# Mutations in a minibinder against YhjQ

The target is the cellulose synthase operon protein YhjQ from Idiomarina.

Target sequence: MAIITVQSVFSGAGATTIAANLSNALLRQGTKLSTVDACSHNDLRLWYGMPLAQSGGWALGYLGKAPDSREFAFRSDFGATFLPLGEVSDKYDELTTQIESDPQQWLSWLKAGNDDWLIINLPSHCARLYQALIPYVDLHLSVWQAEPRVYPRMQQFINKQNLHSEVPNAFVFQENGVAPQLELNRDISNIINHELADEVLSPVGIMRDQHITEALATQQSCYEYSIAASANADFVELANWVVKKCSPA

Starting binder sequence: SPGYWKQVMSLLAKILQWVEEDDDDEEFAERLKQFRQRIEKGLDDNDRAELRKILREFRDFLGDNPENEDGQWLYDLAQAMIDKGILSEDDDDS

Folding the sequences together gives this model.
């Protein structure tokens, strides 16, 4: 059983996309898991076909001292279970403060006494939450894209996450939106990957694929939308690496 | 490595061209174009010292334009390149 967190280096880098589609690939390979939305945008539900008019989620239940997360789980038509954040807007800071004060209690509450993997979608602006969770996480994926602003945004992220001194073993940078046919994207990607150490890089980049955008528009995972999508192979490869990385020696 | 500073400065020129085409502030975009052209000439001339001077001038120009949103992140990029010593003589031949 493993705990995996996913965070965007900057808003729009694609942590929610990675969390949903990695979870789908892991589930299809036989991993028992729950995917948890801890991002204030409450957008993970779009990948699971949850009706937009349907309210509810785990956050208010947690603040309200529900005994565990089980009653807040949503099961998609394709058999995936996830925990939507729900509408929490004016209480989000209260929620994160409580988690930060006792992260193990929150993780236990999410597990609800089972051995399922947890894939947790974090907000991009969560340095304190990251610091509270990182001692208990098997893998933390910091998602980025090779867009023109990435270098100063990456430096700001490194500063806020306190990654200058010692980088946790669980920490990696995860490239998303790889587009080698685009000269500017390729050049930025090459420079960023050159600047980062190999041990802090995921070995699998997720290619830019229009099927991902189209899948979201139909409220499906990329695989459920189109088995032929090239991004499916990337998520399978990432899932294989994740299982190997998080498996006991 | 040899030539790494050329790759980074060439990328900066491409980023400036991208911003020139996207930024609504025509005066700011024209100034970016002027800096890009100076960078391109410095690259053609293989003039690392001149490029170092241009980079510092560019950072200073951006610091004088705090209201432009593109100027803000370009300042951070230029400052980061200066801080890493991309154009320092230490990375040249040895």
């Amino acid at each position: 059983m493993a705990i995996i967190t996913v965070q965007s280096v900057f808003s729009g880098a694609g942590a929610t996309t990675i969390a949903a589609n990695l979870s789908n690939a892991l589930l299809r390979q036989g991993t028992k898991l729950s995917t948890v939305d801890a991002c204030s945008h409450n957008d993970l539900r779009l990948w699971y076909g949850m009706p937009l008019a349907q309210s509810g989620g785990w956050a208010l239940g947690y603040l309200g001292k529900a005994p565990d997360s089980r009653e807040f789980a949503f099961r998609s038509d394709f058999g995936a279970t996830f925990l939507p954040l729900g509408e929490v807007s004016d209480k989000y800071d209260e929620l994160t403060t409580q988690i930060e004060s006792d992260p193990q209690q929150w993780l236990s509450w999410l597990k609800a006494g089972n051995d399922d993997w947890l894939i947790i979608n974090l907000p991009s602006h969560c340095a304190r939450l990251y610091q509270a969770l990182i001692p208990y996480v098997d893998l933390h994926l910091s998602v980025w894209q090779a867009e023109p602003r990435v270098y100063p945004r990456m430096q700001q992220f490194i500063n806020k996450q306190n990654l200058h001194s010692e980088v946790p073993n669980a920490f990696v940078f995860q490239e998303n939106g790889v587009a080698p046919q685009l000269e500017l994207n390729r050049d930025i990607s090459n420079i960023i990957n050159h600047e980062l150490a190999d041990e802090v890089l995921s070995p699998v980049g997720i290619m830019r694929d229009q099927h991902i955008t189209e899948a979201l528009a139909t409220q499906q995972s990329c695989y459920e939308y189109s088995i032929a999508a090239s991004a499916n192979a990337d998520f399978v490869e990432l899932a294989n690496w994740v299982v190997k990385k998080c498996s006991p020696a | 490595s040899p030539g790494y500073w050329k790759q980074v400065m060439s990328l900066l020129a491409k980023i400036l061209q991208w911003v020139e085409e996207d930024d609504d502030d025509e005066e700011f975009a024209e100034r970016l174009k002027q800096f890009r052209q100076r960078i391109e000439k410095g690259l053609d001339d293989n003039d690392r010292a001149e490029l170092r001077k241009i980079l510092r001038e560019f950072r200073d120009f951006l610091g004088d334009n705090p209201e432009n949103e593109d100027g803000q992140w370009l300042y951070d990029l230029a400052q980061a390149m200066i801080d890493k010593g991309i154009l320092s003589e230490d990375d040249d031949d040895s």

All structures and changes in binding described here are computed predictions, not measurements.

## Helices 1 and 4 of the binder

The first step is Y4→R, and the predicted binding verdict is that it worsens. In helix 1, binder Y4 rests against target I191 and H194 and hydrogen-bonds to E195. Arginine forms a salt bridge with E195 but gives up the packing, which suggests that a charge pair does not make up for the ring. The parent sequence stays as it is.

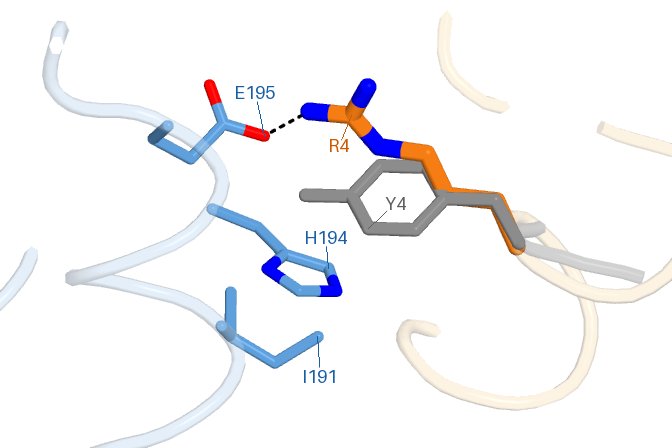
Y4→R beside target I191, H194 and E195, with the old side chain in gray, the new one in orange and target residues in blue. In every panel, a dashed line is a polar contact in that particular model; some don't hold up in repeat predictions, and the text doesn't count them.

W73→D yields a binder expected to grip the target far less firmly than the parent sequence. Binder W73, in helix 4, lies against target P148, R149 and P152, and with aspartate there, no reliable bound arrangement emerges. Prolines and the aliphatic stem of arginine suit a broad aromatic face, which a small acid probably cannot replace, even near a positive charge. W73 is retained.

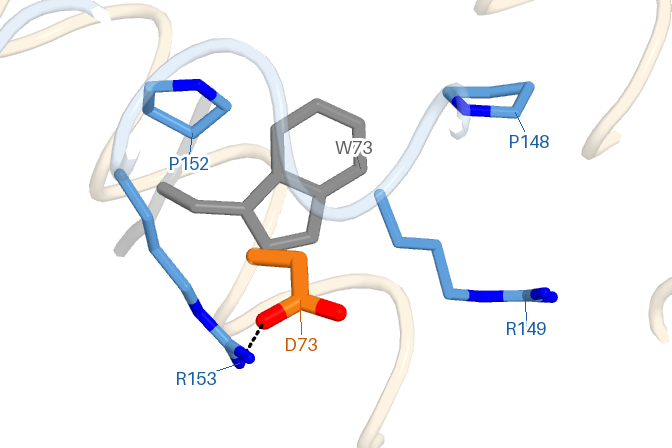
W73→D with target P148, R149, P152 and R153.

Q7→H, in helix 1, likely disfavors complex formation. Glutamine and histidine both only graze target I191, so the contacts do not explain the loss. The mutation is dropped.

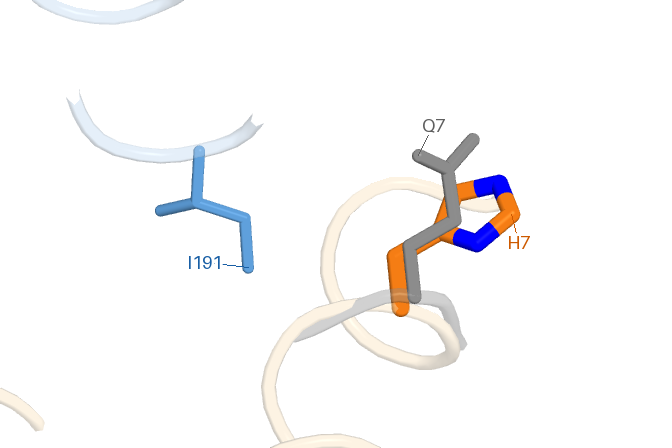
Q7→H next to target I191.

For Y4→H, D70→Q and W73→Q together, the verdict is much weaker predicted binding. The variant cannot be placed on the target with confidence. It alters the ring facing target H194 and E195, removes the helix 4 charge that pairs with target R149, and takes the tryptophan away from target P148, R149 and P152. Losing W73 is a plausible cause given the earlier result, but the effects are not separated. The parent sequence is unchanged.

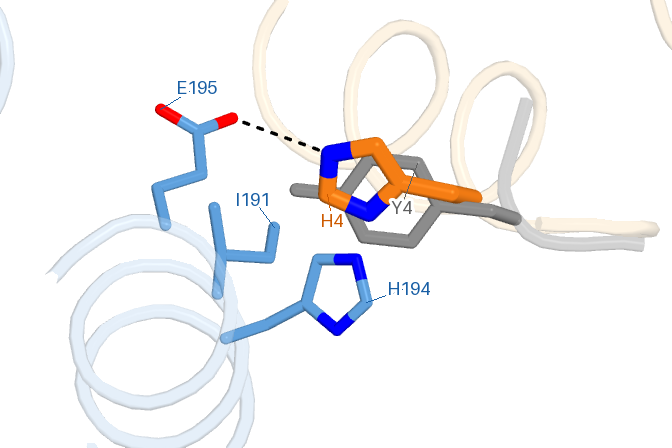
Y4→H with target I191, H194 and E195.

## Helix 3 and the contacts around target Y151 and E195

L62→A yields a binder predicted to hold the target more firmly than the parent sequence. Neither leucine nor alanine at this helix 3 position makes lasting contact with the target, and elsewhere binder L11 loses its packing against target D187. The contacts do not account for the gain. L62→A is carried forward.

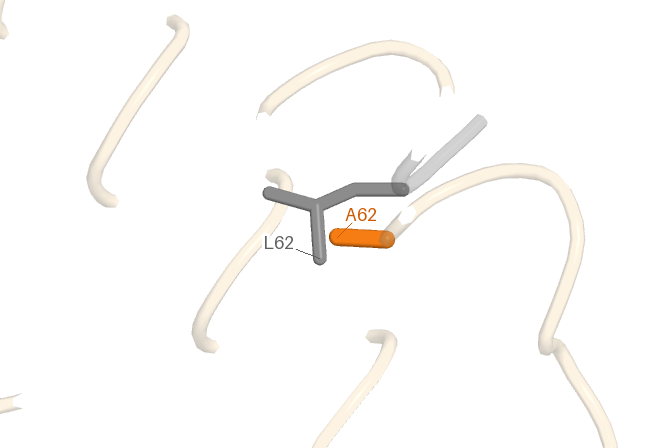
L62→A, with no target residue near enough to be drawn.

K84→G likely works against complex formation. Binder K84, in helix 4, leans on target E195 and forms a salt bridge with it, whereas glycine makes no persistent contact. Binder A80 also loses touch with target Y151. New contacts appear, from binder L11 to target Y151 and from binder D22 to target R149, but apparently do not compensate. The missing charge pair may be responsible, and glycine also tends to destabilize helices. K84 stays.

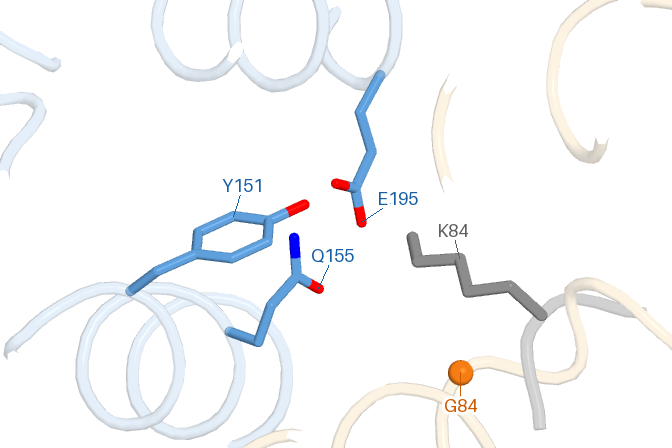
K84→G with target Y151, Q155 and E195.

With Y4→H and L77→M in the binder, the predicted verdict is improved binding. H4 keeps the tyrosine's packing against target H194 and E195 and its hydrogen bond to E195. It no longer reaches target I191, against which binder Q7 now settles. In helix 4, M77 covers target Y151 and P152 as leucine does, and binder K84 gains contact with Y151.

A smaller ring and a more flexible hydrophobic chain may let the helices seat better, though neither mutation can be credited alone. The result does show that H4 is tolerated in a binder that retains D70 and W73. Both mutations join the parent sequence.

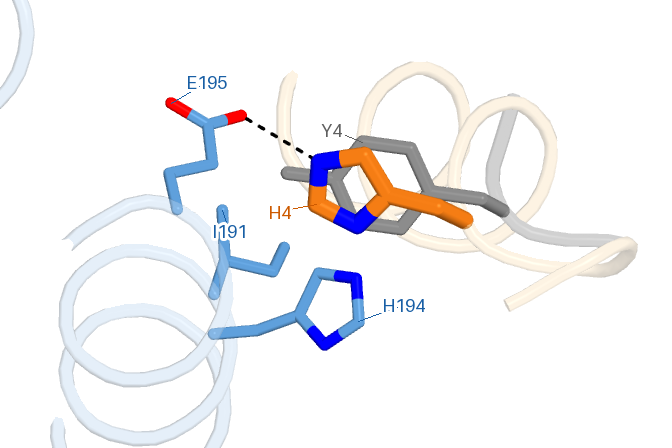
Y4→H beside target I191, H194 and E195.

## The surface around target R149 and P152, and binder helix 2

K14→L, D76→L and M77→E yield a binder modelled as gripping far less firmly than the parent sequence. No dependable complex is obtained. In the parent sequence, binder K14 in helix 1 forms salt bridges with target E183 and D187. Binder D76 in helix 4 touches target P152 and hydrogen-bonds to Q156, while binder M77 lies on target Y151 and P152. The leucines cannot make those polar interactions, and glutamate brings charge to a largely nonpolar patch. Any of these mismatches could contribute, and none of the mutations is kept.

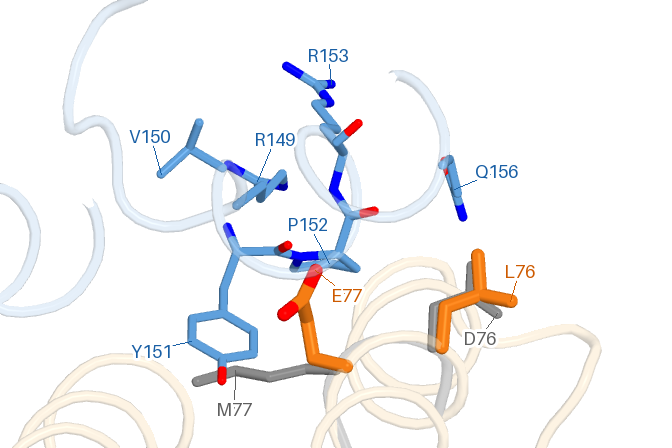
M77→E and D76→L, laid onto the parent sequence's pose, with target R149, V150, Y151, P152, R153 and Q156.

The combination of D22→Q, E26→P and A29→V likely favors complex formation. None of the original residues has a stable contact with the target. Afterwards, Q22 in helix 1 just brushes target R149, while P26 and V29 in helix 2 still make no lasting contact. An effect on the binder's own fold is possible, but the contacts offer no clear explanation. All three are carried forward.

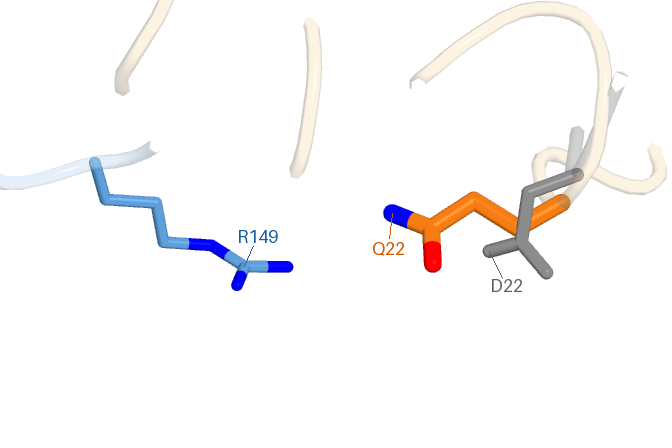
D22→Q near target R149.

## The surface around target Y151, I191 and E195

For S1→T, L11→W and I86→K, the computed verdict is much worse binding. The variant finds no convincing position on the target. Binder L11, in helix 1, nestles against target I188 and I191, where tryptophan may be too bulky. The other positions lie in loops, with binder S1 skimming target H194 and binder I86 skimming target Y151 and E195. Crowding at position 11 is a reasonable inference, although this step does not isolate it. The mutations are discarded.

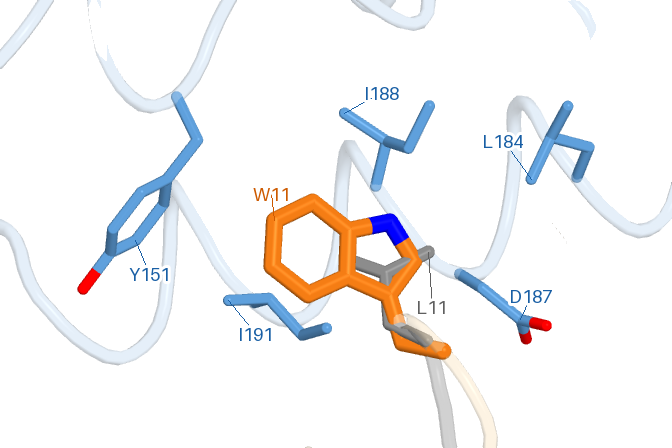
L11→W among target Y151, L184, D187, I188 and I191.

Q7→L with K84→H yields a binder expected to hold the target less firmly than the parent sequence. L7 contacts target I191 just as Q7 does. Binder K84 lies along target Y151, hydrogen-bonds to Q155 and forms a salt bridge with E195. H84 hydrogen-bonds to each of these and packs against Y151 and Q155, but the salt bridge is gone. Histidine is mostly uncharged at neutral pH, so this result and K84→G both fit a need for positive charge here, though Q7→L may share responsibility. Neither mutation is adopted.

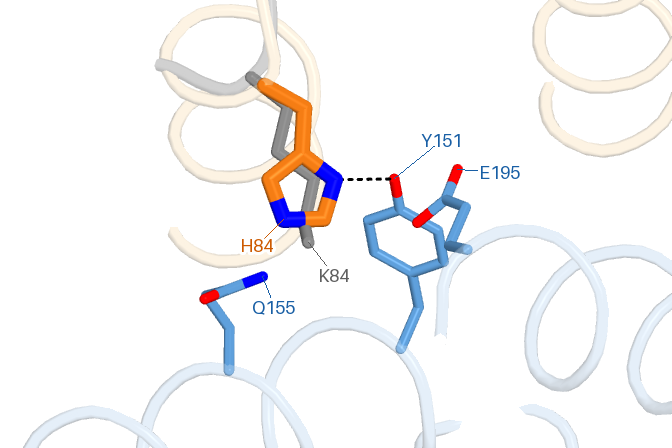
K84→H with target Y151, Q155 and E195.

L11→M with A80→Y likely disfavors complex formation strongly. M11 keeps the contacts with target I188 and I191 and adds Y151. In helix 4, Y80 keeps alanine's contacts with target Y151 and Q155 and adds a hydrogen bond to Q155. Elsewhere, binder K14 and K84 gain packing against target E183 and E195, respectively, but K84 loses its hydrogen bond to target Q155 and binder D76 parts from target P152.

The added contacts make so large a loss hard to explain. One possibility is that longer side chains crowd target Y151 and displace their neighbors. L11 and A80 remain.

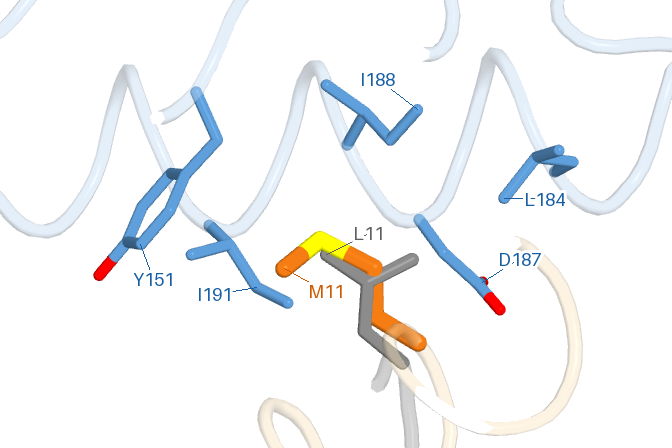
L11→M among target Y151, L184, D187, I188 and I191.

For H4→Q alone, the verdict is a large fall in predicted binding. Glutamine hydrogen-bonds to target H194 and E195 but loses histidine's packing against them. As with Y4→R, polar interactions appear to be a poor substitute for a ring lying against this target helix. H4 is retained.

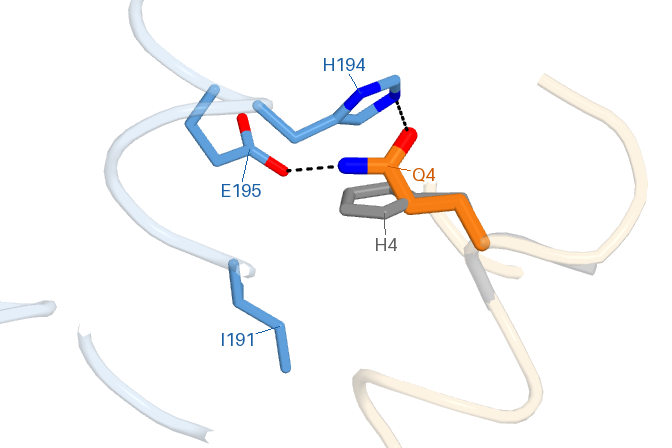
H4→Q with target I191, H194 and E195.

H4→R with I86→V yields a binder predicted to grip less firmly than the parent sequence. Arginine again trades ring packing and a hydrogen bond for a salt bridge with target E195. In the loop, the shorter V86 loses isoleucine's faint contact with target Y151 and E195. The outcome agrees with a preference for a ring at position 4, though valine may contribute. Both mutations are dropped.

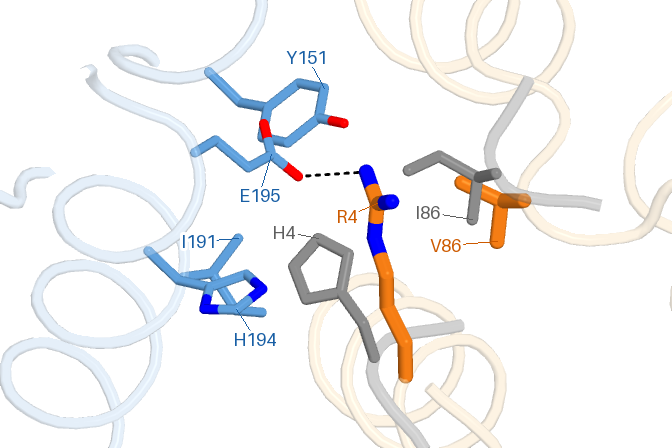
H4→R and I86→V with target Y151, I191, H194 and E195.

## The whole interface

The best design carries Y4→H, D22→Q, E26→P, A29→V, L62→A and L77→M. It is predicted to bind far better than the starting design, and its interface is modelled with confidence.

Final binder sequence: SPGHWKQVMSLLAKILQWVEEQDDDPEFVERLKQFRQRIEKGLDDNDRAELRKILREFRDFAGDNPENEDGQWLYDMAQAMIDKGILSEDDDDS

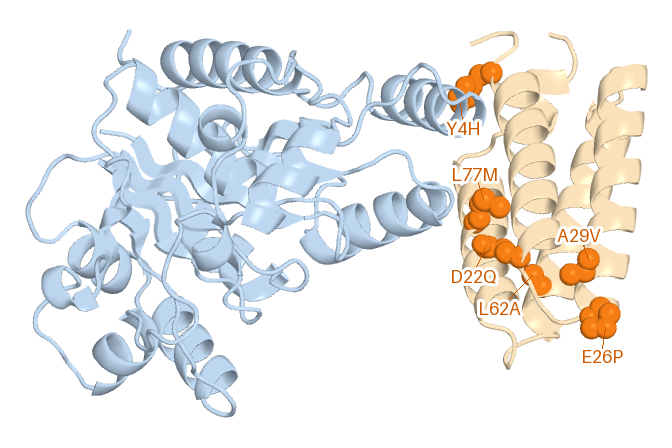
The final complex, with the target in pale blue, the binder in pale orange and the side chains that differ from the start as orange spheres.

The predictions favor a binder that engages YhjQ through helices 1 and 4. On helix 1, they favor a ring at position 4, histidine or tyrosine, that packs against target H194 and hydrogen-bonds to E195. Binder Q7, V8 and L11 cover target I191, with the medium-sized, nonpolar L11 also reaching I188. Binder K14 supplies positive charge to target E183 and D187, and binder W18 lies against target P148, R149 and L184. The roles of V8 and W18 rest on the structure alone, since neither is mutated.

On helix 4, the favored design pairs the acidic D70 with target R149 and sets the large aromatic W73 against target P148 and R149. Binder D76 hydrogen-bonds to target Q156. The nonpolar M77, small A80 and M81 of the binder gather around target Y151, and its positive K84 links target Y151, Q155 and E195.

Single mutations argue against replacing the ring at position 4 with a flexible polar chain, putting histidine at 7, exchanging W73 for a small acid, or removing the K84 side chain. Combined mutations suggest, less certainly, avoiding larger residues at 11 and 80, charge at 77, and hydrophobic replacements at 14 and 76. Changes outside the interface can improve predicted binding, while extra hydrogen bonds or salt bridges do not reliably help when they come at the cost of existing packing or charge pairs.